# Seventeen variants of a minibinder for an ASCH domain-containing protein

The target is an ASCH domain-containing protein from the TACK group of archaea, and the sequence shown may be one domain of it.

Target sequence: MAGRKPLNFSKEYKQKILSGEKRSTIRLRTSLKLGEIVEVNVGGEKIGTAQIVKVERKRLEQLTDNDARQDGFRNVKELLRALRKHYGKLPRNAEVYILGFKFKAKGRRRKKG

Starting binder sequence, the first parent: QPLPNVDFDSEEFRAFRRLLNALTLEAEAAGIELTDEVLEAIAERAYAKFPEFGPFSREQIAYFLENYGPV

Every structure and every effect on binding described here comes from a structure prediction model's scoring of the interface; nothing was measured.

## Variant 1: serine in place of Thr24, phenylalanine in place of Glu66

This variant is predicted to bind about as well as the parent, so the starting design remains the parent. Thr24, on the binder's helix 1, hydrogen-bonds target Arg29; serine loses that bond. Glu66, on helix 3, lies against target Thr30 and Ser31, and its side chain hydrogen-bonds Ser31 and that residue's backbone. Phenylalanine gives this up and rests on Arg29 instead. New backbone hydrogen bonds from binder Gly69 and Val71 to target Arg27 and Thr25 may offset the losses.

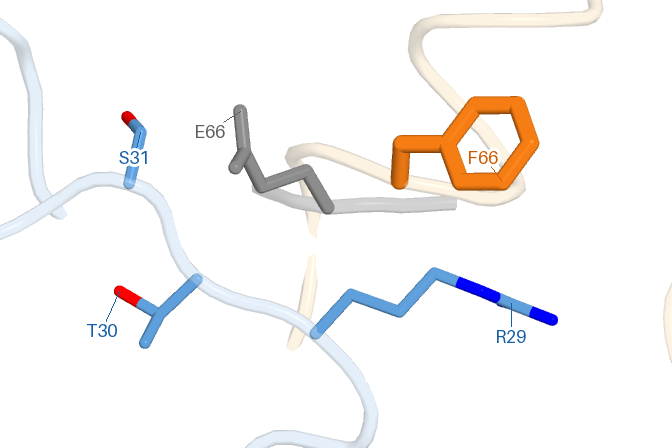
Phenylalanine in place of Glu66, with the old side chain in gray, the new one in orange and target Arg29, Thr30 and Ser31 in blue. Throughout, dashed lines are the polar contacts of just the one model drawn; some don't hold up in repeat predictions, and the text doesn't count them.

## Variant 2: phenylalanine in place of Asn67, isoleucine in place of Val71

The pair is predicted to strengthen binding, and this variant becomes the parent. On helix 3, Asn67 offers only a backbone hydrogen bond to target Arg27; Phe67 covers target Lys5 and Pro6, and its backbone bonds Asn8. At the binder's C-terminal end, Val71 sits among target Ile26, Phe73, Leu79, Ala82 and Leu83. Ile71 keeps Phe73, Ala82 and Leu83 and adds Tyr13, His86 and Tyr87. Larger nonpolar side chains probably bury more surface here, but the two replacements cannot be credited separately.

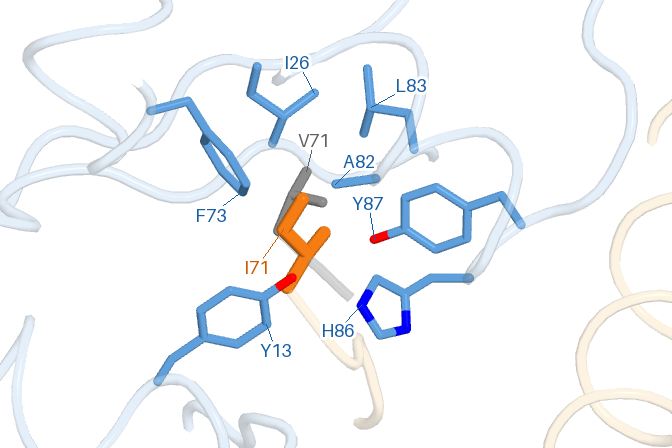
Isoleucine in place of Val71, near target Tyr13, Ile26, Phe73, Ala82, Leu83, His86 and Tyr87.

## Variant 3: alanine in place of Arg17, proline in place of Leu25

This is a far poorer predicted binder, and the parent stays. Both positions are on helix 1. In the parent, Arg17 lies close to target His86 with little real contact, and Leu25 rests on target Leu90. The model does not settle on a reliable placement for the variant, so its contacts cannot be compared. Proline tends to break helices, which may be part of the trouble; the share due to alanine is unknown.

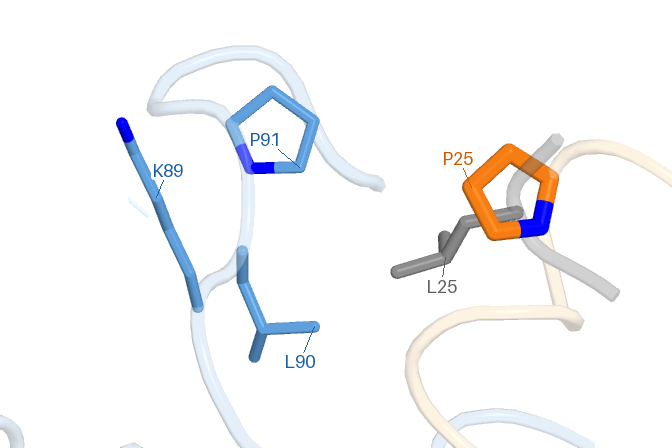
Proline in place of Leu25, laid onto the earlier design's pose, near target Lys89, Leu90 and Pro91.

## Variant 4: threonine in place of Phe67, asparagine in place of Pro70

Together these are predicted to weaken binding, and the parent is kept. Thr67 still touches target Pro6 but loses Lys5, plausibly because it is smaller than phenylalanine. Pro70, in the C-terminal loop, lies against target His86 and Tyr87; Asn70 shifts to Phe9 and Ser10 while keeping the backbone pairing with Ser10. The salt bridge between binder Glu28 and target Arg29 also disappears.

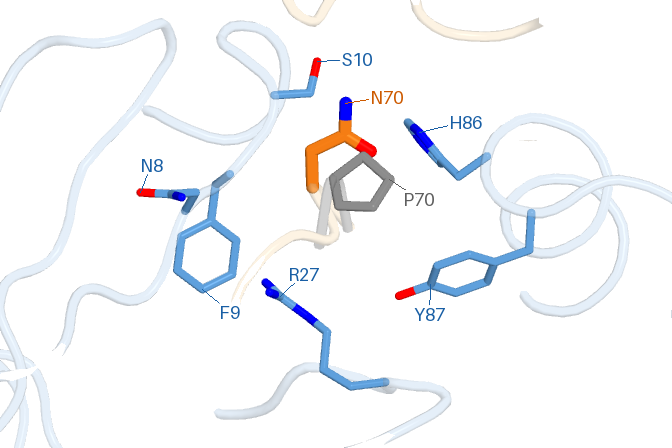
Asparagine in place of Pro70, near target Asn8, Phe9, Ser10, Arg27, His86 and Tyr87.

## Variant 5: alanine in place of Leu34, isoleucine in place of Pro70

Here too the variant is a poorer predicted binder than the parent, which stays in place. Residue 34, in a loop, makes only slight contact with target Arg29 before and after. Ile70 keeps the backbone pairing with target Ser10 and the contact with His86, gains Phe9 and Ser10, and loses Tyr87. Binder Arg18 also lets go of Tyr87. These modest shifts do not clearly explain the result.

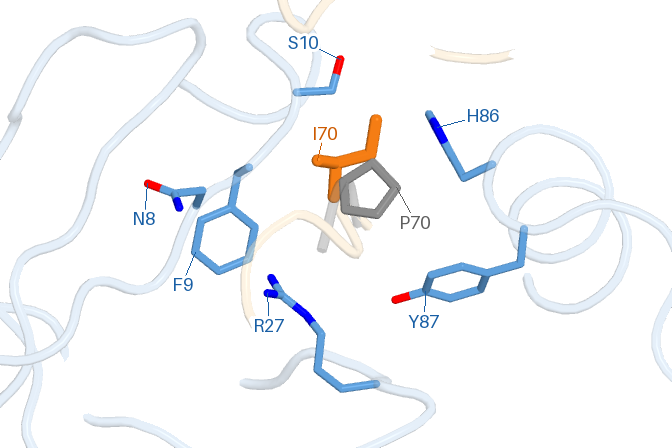
Isoleucine in place of Pro70, near target Asn8, Phe9, Ser10, Arg27, His86 and Tyr87.

## Variant 6: phenylalanine in place of Arg14, glycine in place of Pro70

Binding is predicted to improve, and this variant is the new parent. On helix 1, Arg14 forms a salt bridge with target Glu12 but also sits near the like-charged Lys85. Phe14 gives up the salt bridge and lies on Lys85 and His86. Gly70 loses the contact with His86 and Tyr87, yet its backbone now hydrogen-bonds both Asn8 and Ser10. Binder Arg17 gains hydrogen bonds to His86, while Asn21 loses one to the backbone of Tyr87. Removing a positive charge beside Lys85 may help, though the gain belongs to the pair.

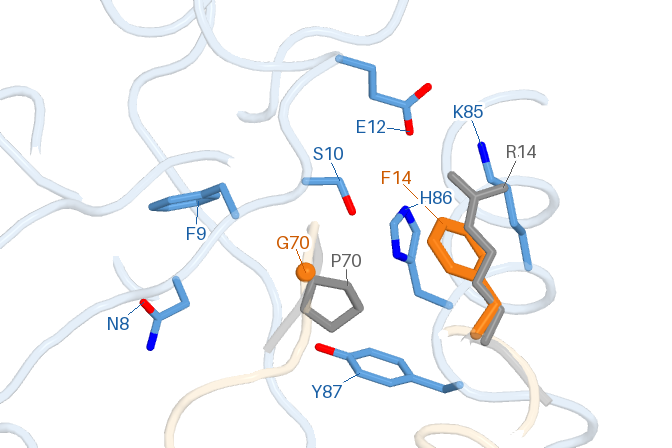
Phenylalanine in place of Arg14 and glycine in place of Pro70, near target Asn8, Phe9, Ser10, Glu12, Lys85, His86 and Tyr87.

## Variant 7: alanine in place of Thr24, asparagine in place of Tyr68

The model rates this a better binder than its parent, and it is carried forward. Residue 24 has only slight contact with target Arg29 either way. In the C-terminal loop, Tyr68 lies against target Asn8; Asn68 keeps that contact and adds a side-chain hydrogen bond. Binder Tyr63 also hydrogen-bonds Asn8. A polar amide plausibly suits this polar neighbor, although alanine came along with it.

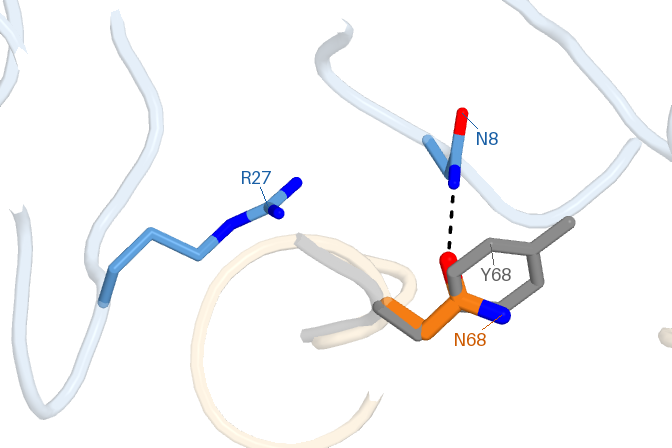
Asparagine in place of Tyr68, near target Asn8 and Arg27.

## Variant 8: phenylalanine in place of Leu25, aspartate in place of Glu66

Predicted binding falls sharply, so the parent is unchanged. Phe25 actually rests more firmly on target Leu90 and Pro91 than leucine does. Asp66, however, loses Thr30 and both hydrogen bonds to Ser31, perhaps because its side chain is shorter by one carbon. The backbone pairing of binder Phe67 with target Asn8 goes too. The two replacements are not separated.

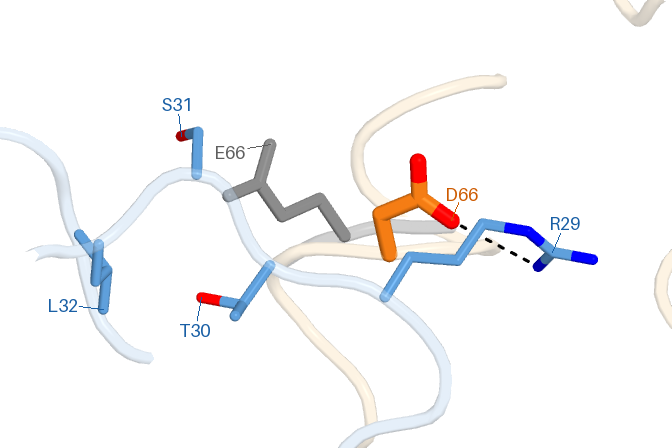
Aspartate in place of Glu66, near target Arg29, Thr30, Ser31 and Leu32.

## Variant 9: arginine in place of Glu66, tyrosine in place of Gly69

This variant is predicted to bind far more weakly, and the parent remains. Arg66 loses the hydrogen bonds to target Ser31 and is left close to Arg29, where like charges probably disfavor it. In the C-terminal loop, Gly69 has only light contact with the target; Tyr69 lies against Asn8. Nearby, Asn68 loses its side-chain bond to Asn8, and Phe67 loses both Pro6 and its backbone pairing with Asn8.

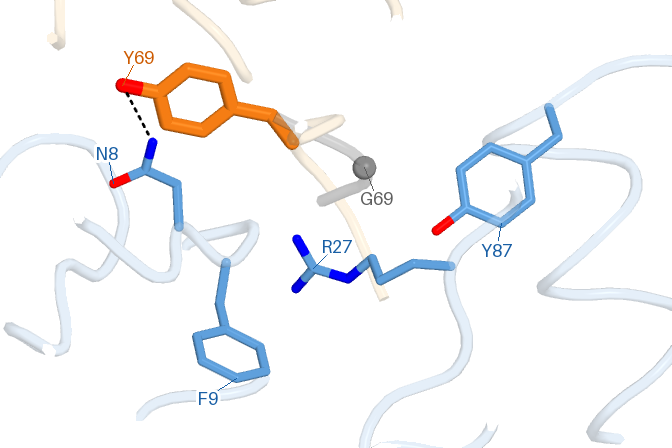
Tyrosine in place of Gly69, near target Asn8, Phe9, Arg27 and Tyr87.

## Variant 10: lysine in place of Arg17, serine in place of Glu28

The result is a much poorer predicted binder, and the parent holds. Arg17 hydrogen-bonds target His86, both side chain and backbone; lysine keeps only a slight touch. Glu28, farther along helix 1, forms a salt bridge with target Arg29. Ser28 has no charge to offer Arg29 and instead contacts Ala94 and the backbone of Glu95. Losing that charge pair is a likely contributor, but not an isolated one.

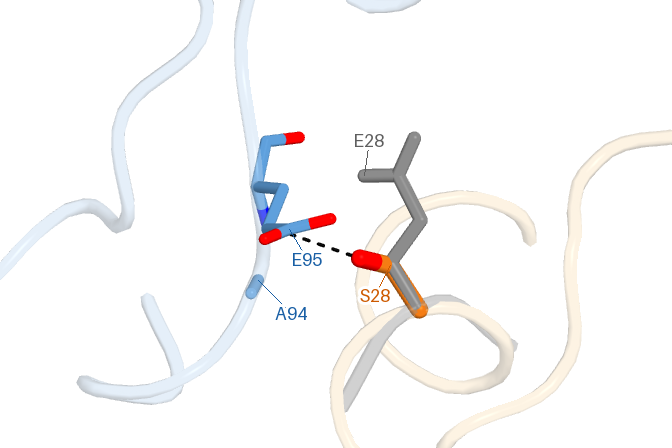
Serine in place of Glu28, with the old binder laid onto the new pose, near target Ala94 and Glu95.

## Variant 11: glutamate in place of Leu25, tyrosine in place of Glu28

Binding is predicted to weaken greatly, and the parent is retained. The variant's placement is too uncertain to read contacts from. In the parent, Leu25 lies near target Lys89, Leu90 and Pro91, and Glu28 pairs with Arg29. Tyrosine cannot replace that negative charge, and a charged glutamate may sit poorly beside Leu90 and Pro91.

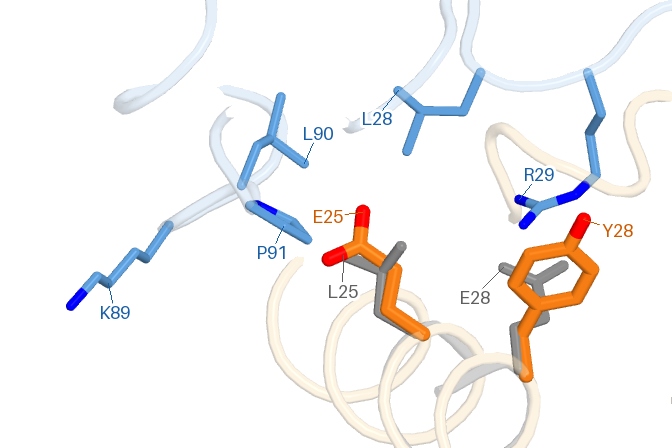
Glutamate in place of Leu25 and tyrosine in place of Glu28, laid onto the earlier design's pose, near target Leu28, Arg29, Lys89, Leu90 and Pro91.

## Variant 12: valine in place of Phe64

This single replacement is predicted to strengthen binding, and the variant becomes the parent. Residue 64, on helix 3, has no lasting contact with the target before or after. Elsewhere, binder Leu34 settles on target Arg29 and Phe67 on Leu32, while Tyr63 and Gly70 each lose a hydrogen bond to Asn8. Any benefit is probably indirect, perhaps through packing inside the binder; the contacts do not settle it.

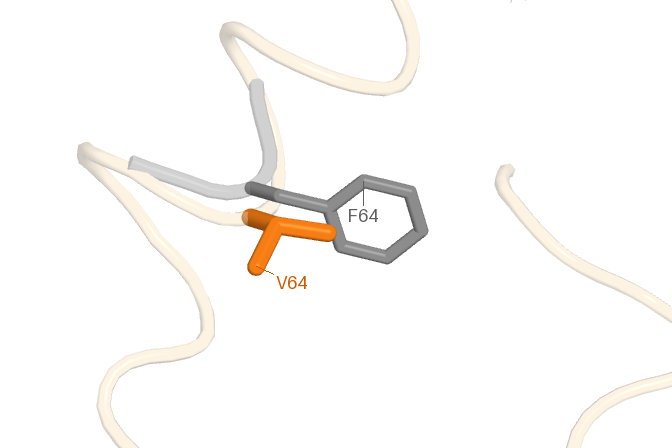
Valine in place of Phe64, where no target residue is close enough to be drawn.

## Variant 13: glycine in place of Asp9, histidine in place of Arg18

Much weaker binding is predicted, and the parent stays. Asp9, in the loop before helix 1, lies on target Ser10 and Lys11, and its side chain hydrogen-bonds the backbone of Lys11. Arg18, on helix 1, reaches the backbone of Lys85 and rests on Tyr87 and Gly88. The variant has no dependable placement. Glycine has no side chain to make the Asp9 bond, which may matter, but histidine's share is unresolved.

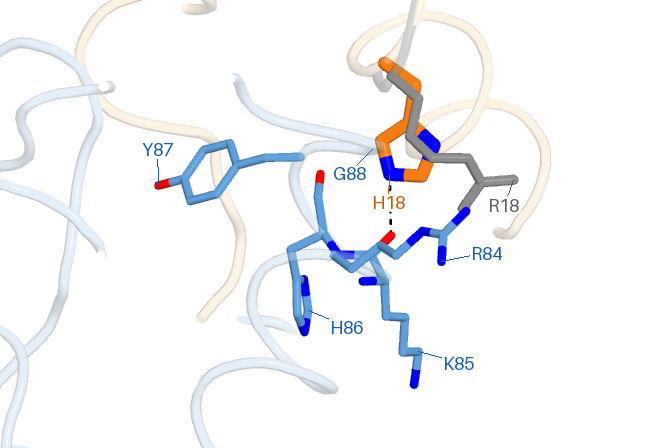
Histidine in place of Arg18, near target Arg84, Lys85, His86, Tyr87 and Gly88.

## Variant 14: leucine in place of Glu66, valine in place of Ile71

The pair makes a far poorer predicted binder, and the parent is kept. Leu66 touches target Arg29 and Thr30 but, being nonpolar, cannot hydrogen-bond Ser31. Val71 keeps most of its nonpolar surroundings, loses Tyr87, and moves its backbone bonds from Thr25 and Arg27 to Lys22 and Ile26. The loss at Ser31 may weigh here, though phenylalanine at 66 left the starting design's prediction about level.

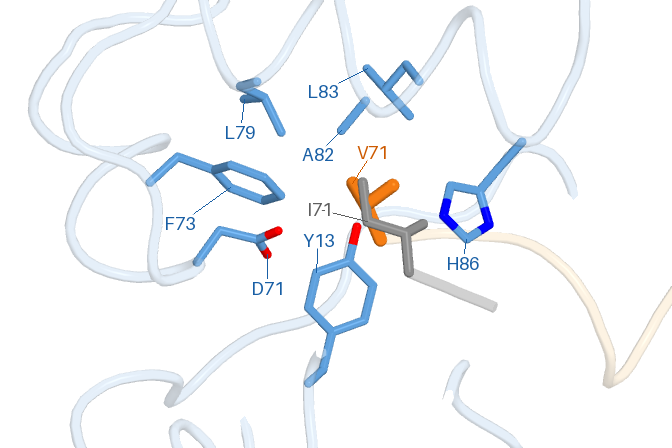
Valine in place of Ile71, near target Tyr13, Asp71, Phe73, Leu79, Ala82, Leu83 and His86.

## Variant 15: tyrosine in place of Arg17, tryptophan in place of Glu28

A large loss of binding is predicted, and the parent does not change. Again the variant's placement is unreliable. What is at stake in the parent is clear: Arg17's hydrogen bonds to target His86 and Glu28's salt bridge with Arg29. Tryptophan, being uncharged, cannot restore the latter, a plausible part of the loss.

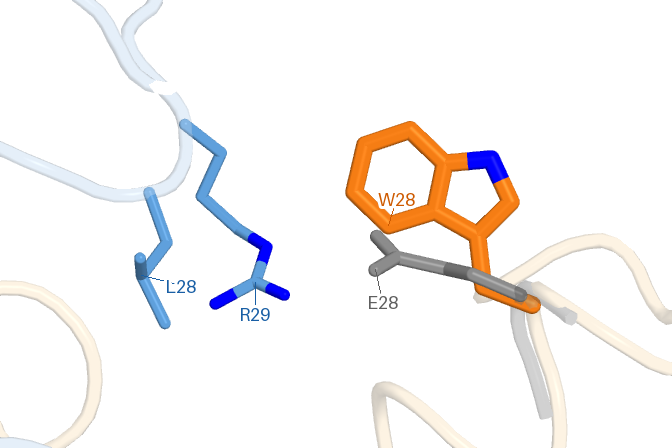
Tryptophan in place of Glu28, laid onto the earlier design's pose, near target Leu28 and Arg29.

## Variant 16: arginine in place of Glu28

On its own, this replacement is predicted to weaken binding, and the parent stands. The salt bridge with target Arg29 is gone, and Arg28 finds no lasting contact, probably because two positive charges repel. Binder Asn68 also loses its hydrogen bond to Asn8, and Phe67 its contact with Leu32.

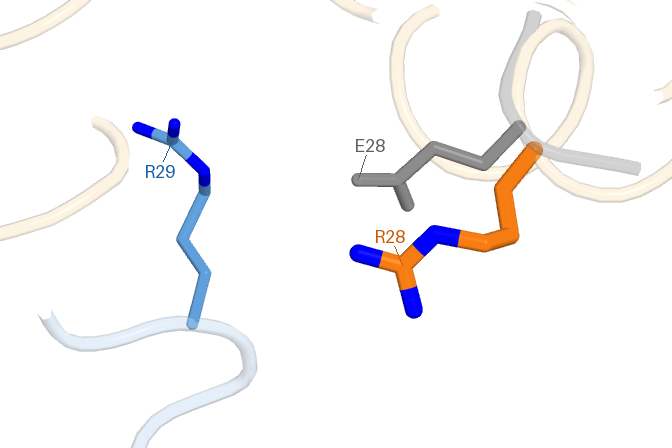
Arginine in place of Glu28, near target Arg29.

## Variant 17: arginine in place of Glu28, asparagine in place of Gln60

This combination is a far poorer predicted binder than the parent, which is kept. Arg28 again lacks the salt bridge, making only slight contact with target Leu28, Arg29 and Glu95, and charge repulsion is again the likely problem. Residue 60, on helix 3, has no lasting target contact with either side chain, so the contacts do not explain why the drop is larger than with arginine alone.

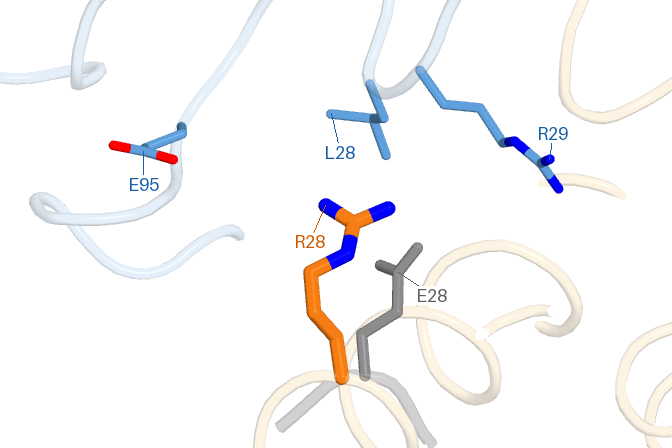
Arginine in place of Glu28, in the variant that also has asparagine in place of Gln60, near target Leu28, Arg29 and Glu95.

## The best design

The last parent, created by valine in place of Phe64, is the best of the series and is predicted to bind far more strongly than the starting design. It carries Phe14, Ala24, Val64, Phe67, Asn68, Gly70 and Ile71.

Final binder sequence: QPLPNVDFDSEEFFAFRRLLNALALEAEAAGIELTDEVLEAIAERAYAKFPEFGPFSREQIAYVLEFNGGI

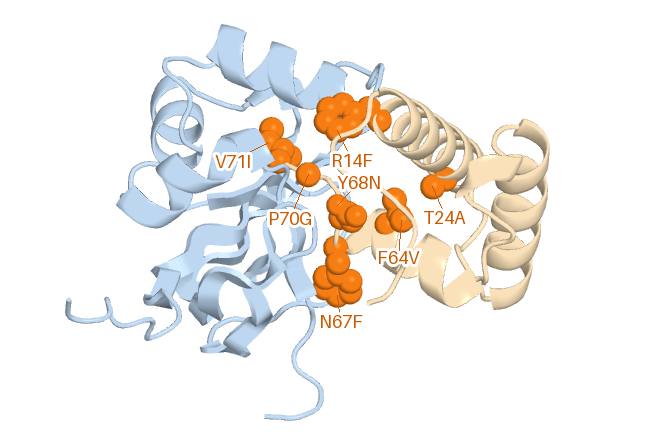
The whole final complex, with the target in pale blue, the binder in pale orange and the side chains that differ from the start as orange spheres.

## What this target wants from a binder

The predictions favor a nonpolar C-terminal end: isoleucine at 71, set among target Tyr13, Phe73, Ala82, Leu83, His86 and Tyr87. Phenylalanine at 67 and 14 adds nonpolar cover, over Lys5 and Leu32 and over Lys85 and His86. Asparagine at 68 suits Asn8, and glycine at 70 leaves the backbone to bond Ser10. All of these gains arrived in pairs, so each one's share is uncertain.

Charge matters around target Arg29. Glutamate at binder position 28 is the best-supported choice, since arginine there weakens predicted binding even alone. Glutamate at 66 is favored for its bonds to Ser31: aspartate, arginine and leucine all appear in much poorer variants, though always with a partner, and phenylalanine was neutral early on.

Arginine at 17, leucine at 25, and the pair Asp9 and Arg18 are also best left alone, with the same caution about combined edits. Proline within helix 1 and a bulky side chain at 69 look risky. Position 24 seems tolerant, and valine at 64 is a reminder that a residue away from the target can still shift the prediction.